# Fitting a helical minibinder to a GntR-type domain

A phenylalanine on a β-strand is the most distinctive residue of this site, an aromatic ring beside a mostly helical surface of aliphatic, polar and positively charged side chains. It belongs to the target, an HTH gntR-type domain-containing protein from Actinomycetes.

Target sequence: MKVVISTSARVPIYEQIKTQVRSAILSGDEPTGSTLPSLRQLAADLRVSVITVTRAYNDLVAEGLIRNEHGRGFVVREVDPAVASGGLAQRIDAALTELLVSARHARLDIDDLHRRLDEAWRNDD

Starting binder, 66 residues: SESVFEAIEEIFEKALEEAANSEDPEEVFKEFFKKIEKIVEDSPDAEEVYEFLEILFDFFEEEINQ

Co-folded model of the target and the binder:
């Protein structure tokens, strides 16, 4: 699970964490039954207080997306399939945006991108 | 409210620093929770904060037992 925070954004840090973790859960990047990073580990990785992470995780518990399972940590709960589909669409769109940035830097045209996508799709078998 | 969470965060950070320098960190955390109980008692948001505090209590228990 990858979380990136911005201290210059006008969004509170705990909201940034919550939104990105929710997105990872809804997209299937964090599957049902998986365990999220501990409060200590995530706080250390992001260089934020344990309180900040606790607040984000507590909100996700209240939303029904995770549960605090004593002895195991914070566990991802089953997600409504309709909501999960929306999360995958968002991930696909984000990946396309990153691809387009790289393609523009490499001066690739749209026809070359189509050929690369076709080849990648065939090779994923 | 936001002011309650800000107050808790400040007290928590001081408690962590104090515990790191203490021969009895369990006692430092007991004093931390006494301070928090007073804040929660006087707050209209007590129920909202209670679930948050339960998670923090579990965290402290794990830290003490390491």
């Amino acid at each position: 699970m990858k979380v990136v925070i911005s201290t210059s954004a006008r969004v509170p840090i705990y909201e940034q964490i919550k939104t990105q973790v929710r997105s990872a859960i809804l997209s299937g990047d964090e599957p049902t039954g998986s365990t999220l990073p501990s409060l200590r580990q995530l706080a250390a990785d992001l260089r934020v207080s344990v309180i900040t992470v606790t607040r984000a995780y507590n909100d996700l518990v209240a939303e029904g997306l995770i549960r605090n399972e004593h002895g195991r940590g914070f566990v991802v709960r089953e997600v409504d399939p309709a909501v999960a589909s929306g999360g995958l669409a968002q991930r696909i769109d984000a990946a396309l945006t990153e691809l387009l940035v790289s393609a523009r830097h490499a001066r690739l045209d749209i026809d070359d991108l189509h050929r690369r996508l076709d080849e990648a799709w065939r090779n994923d078998d | 409210s936001e002011s309650v969470f800000e107050a808790i965060e400040e007290i928590f950070e001081k408690a962590l620093e104090e515990a790191a320098n203490s021969e009895d960190p369990e006692e430092v955390f007991k004093e931390f929770f006494k301070k928090i109980e007073k804040i929660v008692e006087d707050s209209p948001d007590a129920e909202e904060v209670y679930e948050f505090l339960e998670i923090l209590f579990d965290f402290f228990e794990e830290e003490i037992n390491q």

All structures and mutation effects described here came from computation, and none was measured by experiment. Each variant was made from the best design so far, called the reference, and compared with it. The first reference was the starting binder, which could not be placed on the target with confidence.

## The binder's first and third helices

If the binder took on Phe12Leu/Leu56His, its engagement with the target was expected to be impaired. The mutations replaced an aromatic ring in helix 1 with a smaller aliphatic group and put a polar ring in helix 3. Neither design had a reliable pose, so contacts could not explain the decline, and the pair was dropped.

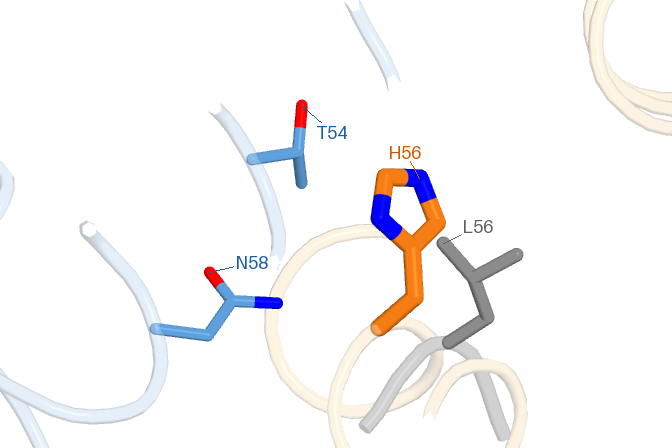
Leu56His near target Thr54 and Asn58, with the old binder laid onto the new pose, the old side chain gray, the new one orange and target residues blue. These views use one predicted model apiece and draw its polar contacts as dashes; only those that persist from model to model count as bonds in the text.

Phe5Met/Glu9Ala was predicted to be unfavorable for binding. Both mutations lay in helix 1, where a rigid ring became a flexible chain and a carboxylate gave way to a methyl group. The binder's placement remained uncertain, and the starting design stayed the reference.

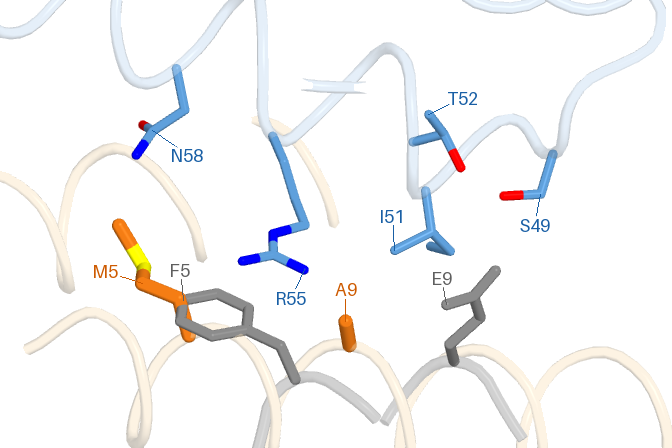
Phe5Met/Glu9Ala with target Ser49, Ile51, Thr52, Arg55 and Asn58.

When introduced into this binder, Leu56Glu/Phe59Tyr impaired predicted binding. Both changes made helix 3 more polar, through a charge and a hydroxyl. Such groups are costly to bury without partners, although without a dependable pose that was only a possible explanation.

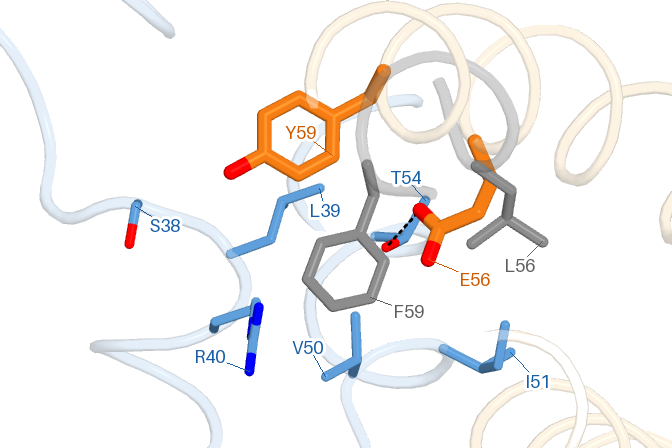
Leu56Glu/Phe59Tyr with target Leu39, Arg40, Val50, Ile51 and Thr54.

Following Glu51Leu/Phe52Tyr, the modelled complex was less stable. These neighbors in helix 3 changed in opposite directions, the first becoming hydrophobic and the second more polar. No trustworthy pose emerged to separate their effects, and neither was kept.

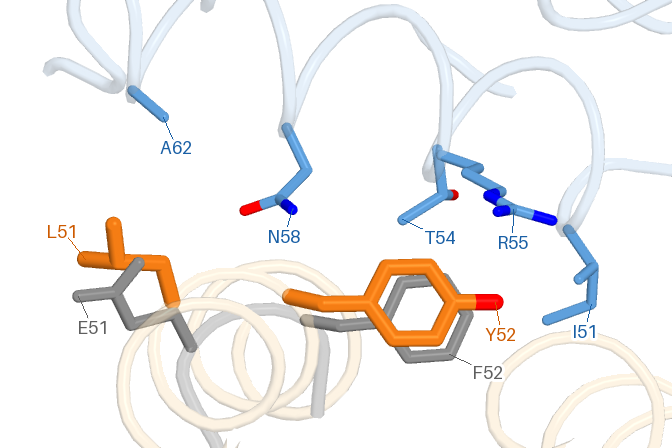
Glu51Leu/Phe52Tyr with target Ile51, Thr54, Arg55, Asn58 and Ala62.

## Binder positions 12, 51, 55 and 58

According to the structural model, Glu51Gln/Ile55Leu left binding about the same. Both were conservative changes in helix 3, one turning an acid into its amide and the other moving a branch point away from the backbone. The pose was still unresolved, and the reference did not change.

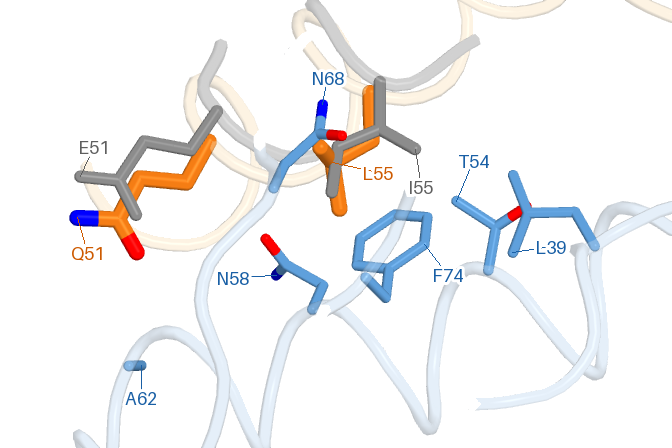
Glu51Gln/Ile55Leu with target Leu39, Thr54, Asn58, Ala62, Asn68 and Phe74.

With Ile55Leu/Asp58Asn, the binder's engagement with the target was likely to be weaker. Here the same leucine was paired with the neutralization of a different acid in helix 3. No reliable contacts were available to interpret the loss, and the variant was set aside.

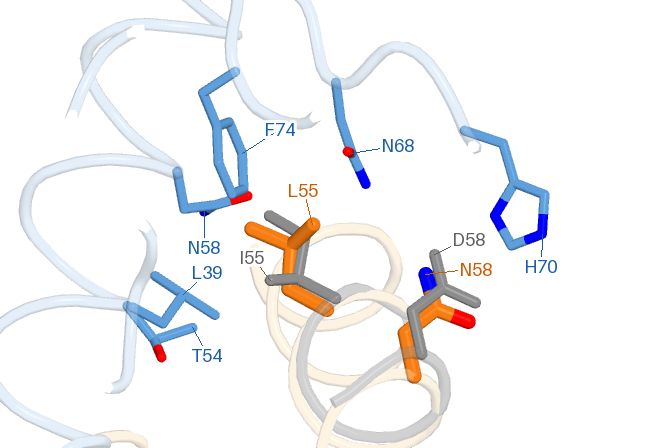
Ile55Leu/Asp58Asn with target Thr54, Asn58, Asn68, His70 and Phe74.

The computed effect of Phe12Arg/Ile55Leu was unfavorable. Arginine put a long, charged side chain where helix 1 had carried a hydrophobic ring, which could have disturbed either the fold or its docking. The pose was too uncertain to tell, and the starting binder remained the reference.

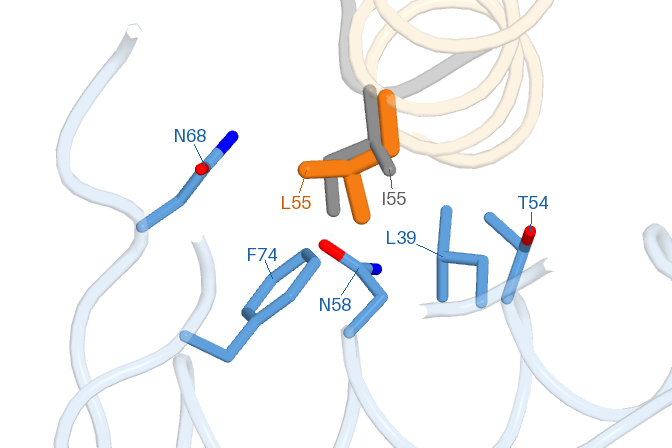
Ile55Leu with target Leu39, Thr54, Asn58, Asn68 and Phe74.

Introducing Phe12Leu/Glu51Gln improved predicted binding, and this variant became the reference. The binder now had a confident pose, in which its Leu12 rested against target Ile51 and its Gln51 formed a hydrogen bond with target Asn58. The pairings made chemical sense, since aliphatic side chains pack well together and amides can both donate and accept hydrogen bonds. Each mutation had appeared earlier with another partner and brought no gain, so neither could be credited alone.

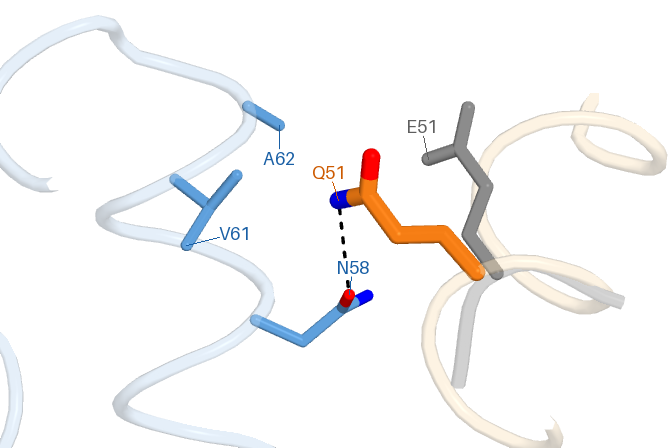
Glu51Gln with target Asn58, Val61 and Ala62.

## Helix 2, the following loop and helix 1

After Glu37Gln/Asp45Gln, the complex was predicted to be more stable, and both mutations were carried forward. Neither position, in helix 2 and the loop respectively, touched the target consistently before or after. Elsewhere, binder Glu2 lost its hydrogen bond to target Tyr14, and binder Glu13 lost its hydrogen bond to target Ser49 and its packing on target Ile51. The contacts therefore did not explain the gain. Removing negative charge from a very acidic binder may have helped indirectly.

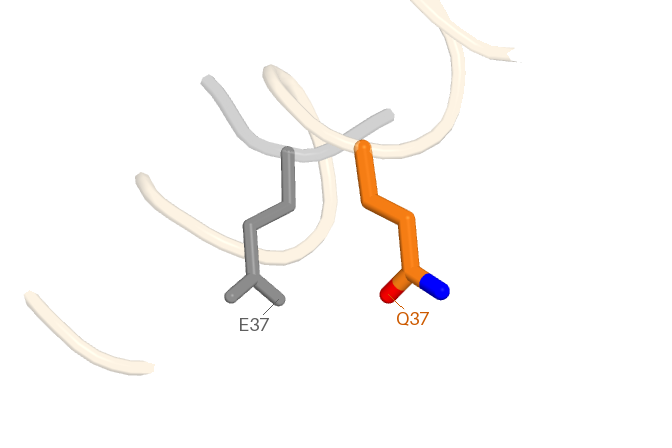
Glu37Gln, with no target residue close enough to be drawn.

In the model, Phe5Tyr/Glu13Asp/Glu48His decreased binding sharply, and it was discarded. Binder Tyr5 lay against target Arg55 as the phenylalanine had, while Asp13 gave up a marginal contact with target Ile51. In the loop, His48 kept the backbone hydrogen bond to target Asn58 and added hydrogen bonding to Asn58 and Asp59. It also packed on that aspartate, whose charge had sat uncomfortably near the old glutamate.

Binder Glu2 replaced Glu9 as the salt-bridge partner of target Arg55, and binder Asp58 gained a hydrogen bond and packing with target His70. Much of this looked helpful, so the contacts gave no clear reason for so large a loss.

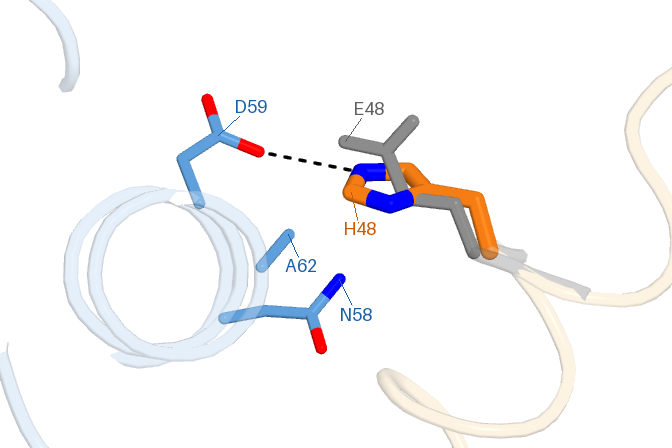
Glu48His with target Asn58, Asp59 and Ala62.

If the binder took on Phe5Tyr/Glu13Lys/Leu16Phe, all in helix 1, its engagement was expected to be severely impaired. Binder Tyr5 again lay on target Arg55, but Lys13 and Phe16 lost the glancing contacts their predecessors had made with target Ile51. The salt bridge from binder Glu9 to target Arg55 also disappeared. A charge reversal and a bulkier side chain may have shifted the helix, though no single cause was isolated. The reference was retained.

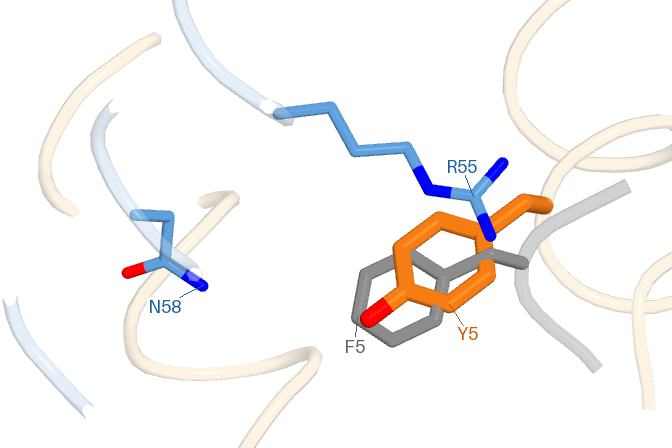
Phe5Tyr with target Arg55 and Asn58.

## Helix 3 opposite target Thr54 and Asn58

Gln51Arg/Leu56Met was computed to be unfavorable for binding and was not kept. Binder Gln51 had both packed against target Asn58 and hydrogen-bonded to it, whereas the longer arginine lay on target Val61 instead. Binder Met56 preserved the leucine's contacts with target Ile51 and Thr54 and also reached Val50. A plausible reading was that the extra hydrophobic contact could not make up for the lost amide pairing.

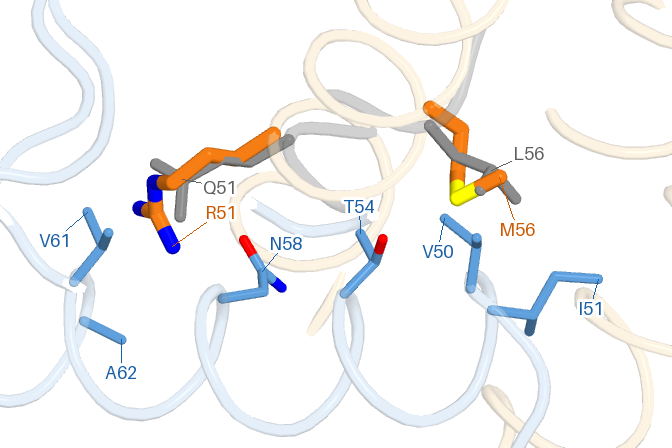
Gln51Arg/Leu56Met with target Val50, Ile51, Thr54, Asn58, Val61 and Ala62.

When introduced together, Phe29Lys/Glu48Gly/Ile55Leu improved predicted binding, giving a new reference. Binder position 29, in helix 2, had no lasting target contact in either form. Gly48 only grazed target Asn58, losing the backbone hydrogen bond but removing the acid near target Asp59. Binder Leu55 kept the isoleucine's packing on target Thr54 and Phe74 and extended it to Asn58 and Asn68.

Binder Phe5 and Ile8 also settled onto target Ile51, Glu2 took over from Glu9 in the salt bridge to target Arg55, and binder Leu56 left target Thr54. Broader packing and less repulsion may both have contributed. Leucine at position 55 had brought no gain in earlier combinations, so any benefit from it probably depended on its surroundings.

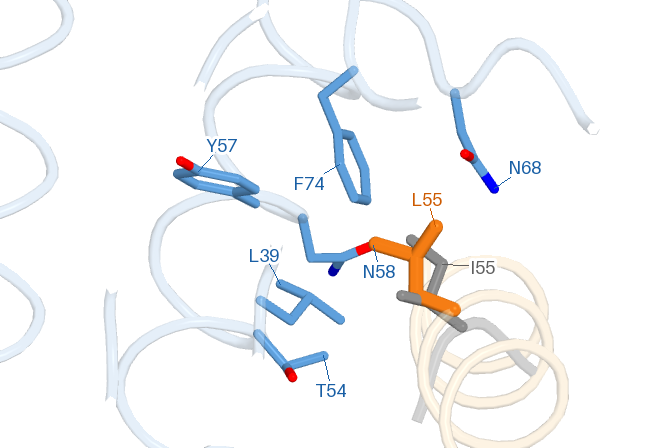
Ile55Leu with target Leu39, Thr54, Tyr57, Asn58, Asn68 and Phe74.

Following Ile8Val/Gln51Leu/Leu55Val, the modelled complex was far less stable, and the variant was dropped. The binder no longer had a confident pose. In the reference, binder Ile8 had packed on target Ile51, Gln51 had hydrogen-bonded to target Asn58, including its backbone, and Leu55 had stretched from target Thr54 to Phe74. The valines shortened the hydrophobic side chains, and leucine could not replace an amide's hydrogen bonds, so several supports were probably weakened at once.

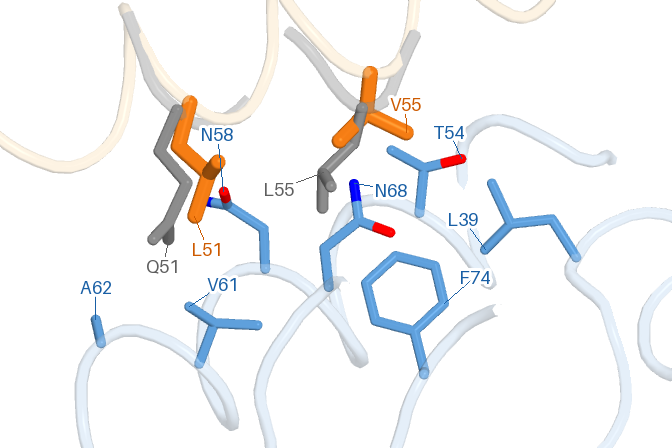
Gln51Leu/Leu55Val with target Thr54, Asn58, Val61, Asn68 and Phe74.

## Around target Ile51 and farther into the binder

According to the model, Glu9Asp/Leu12Val greatly decreased binding. Each mutation shortened a helix 1 side chain. Binder Asp9 still met target Ile51 but no longer reached Ser49, and Val12 only brushed the isoleucine on which Leu12 had packed. Binder Leu55 also lost contact with target Thr54. Reach seemed to matter here, although aspartate and valine are also poorer helix formers than the residues they replaced. The reference stood.

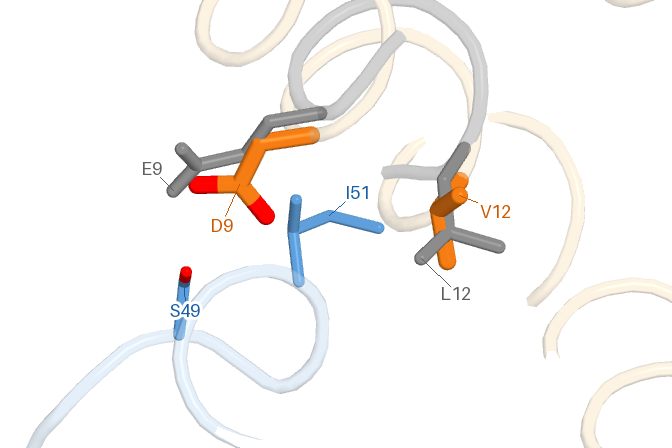
Glu9Asp/Leu12Val with target Ser49 and Ile51.

With Phe5Met/Phe52Leu, engagement was expected to be much weaker, and neither mutation was adopted. Binder Met5 stayed on target Arg55, and Leu52 stayed on target Thr54, Arg55 and Asn58, but both lost target Ile51, as did binder Ile8. The backbone hydrogen bond from binder position 52 to target Asn58 vanished too, while binder Leu56 regained target Thr54. The broad aromatic rings had apparently enclosed the target's isoleucine in a way their replacements could not.

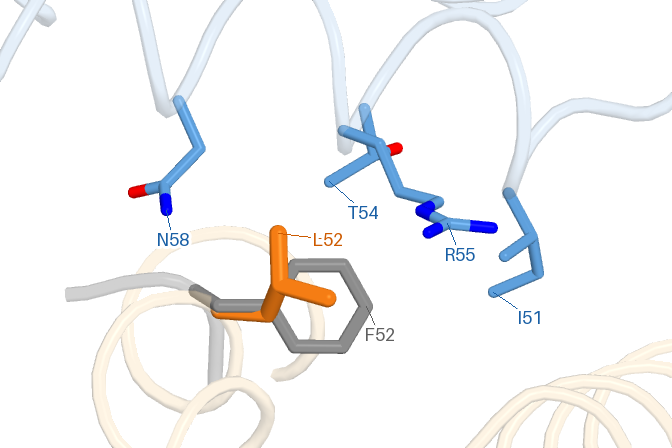
Phe52Leu with target Ile51, Thr54, Arg55 and Asn58.

Phe5Tyr/Ile36Val was predicted to be favorable for binding and became the reference. Binder Tyr5 preserved the ring's packing on target Ile51 and Arg55. Position 36, in helix 2, made no persistent target contact before or after, and binder Ile8 lost its contact with target Ile51. No new interaction accounted for the gain. The result did show that tyrosine could be accommodated at position 5, suggesting that the earlier losses involving it arose from its companion mutations or a different background.

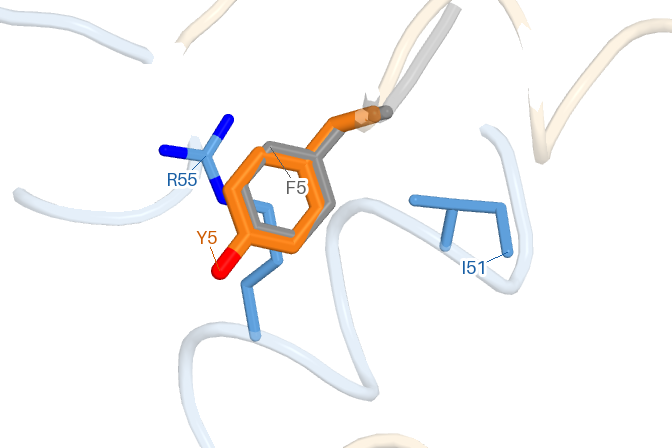
Phe5Tyr with target Ile51 and Arg55.

Introducing Lys30Gln/Phe60Leu impaired predicted binding, so the reference was kept. Neither binder position, in helices 2 and 3 respectively, held a steady contact with the target in either design. Losing a charge or a large hydrophobic ring may have affected the binder's own structure, but the interface offered no explanation.

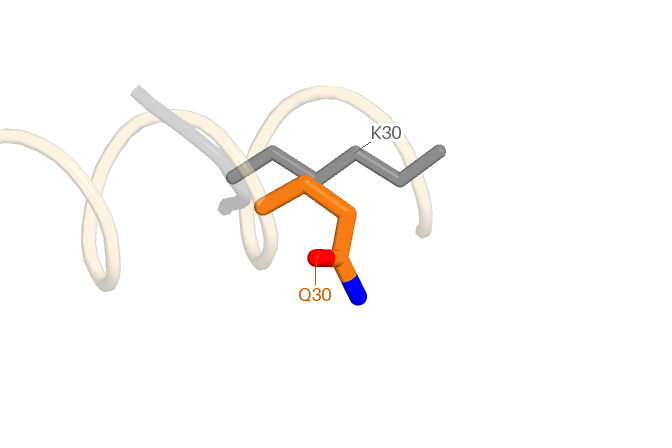
Lys30Gln, with no target residue near enough to be drawn.

## What this target wants from a binder

The best design overall was the Phe5Tyr/Ile36Val variant, which also inherited Phe12Leu/Glu51Gln, Glu37Gln/Asp45Gln and Phe29Lys/Glu48Gly/Ile55Leu. It had a confidently modelled interface and far better predicted binding than the starting binder.

Final sequence: SESVYEAIEEILEKALEEAANSEDPEEVKKEFFKKVQKIVEDSPQAEGVYQFLELLFDFFEEEINQ

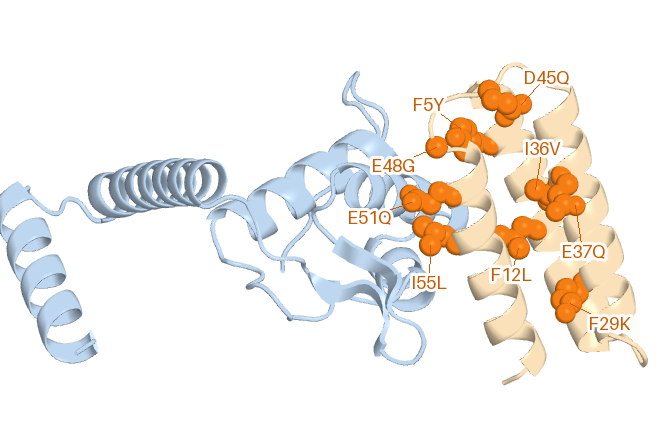
The final complex, with the target pale blue, the binder pale orange and side chains that differ from the start shown as orange spheres.

The predictions favored surrounding target Ile51 with substantial side chains: aromatic rings at binder positions 5 and 52, leucines at 12 and 56, and a glutamate at 9 long enough to reach target Ser49 as well. Both rings also lay against target Arg55. Binder Leu55 bridged from the target's helical Thr54 and Asn58 to its strand residues Asn68 and Phe74, while binder Phe59 covered target Leu39, Arg40 and Val50.

At target Asn58, the predictions favored hydrogen-bond partners, supplied by binder Gln51 and the backbones of Gly48 and Phe52. The target's arginines were matched with acids, binder Glu2 pairing with Arg55 and binder Glu63 with Arg40, although neither acid was tested by mutation.

Since mutations always came in groups, the cautions applied to combinations. The predictions disfavored variants that shortened binder positions 9 and 12, removed the rings at 5 and 52, put valine at 55, made 56 polar, or replaced the amide at 51 with leucine or arginine. Overall, they favored hydrophobic side chains with enough reach to cover target Ile51 and Phe74, an amide facing Asn58, and acids near the arginines.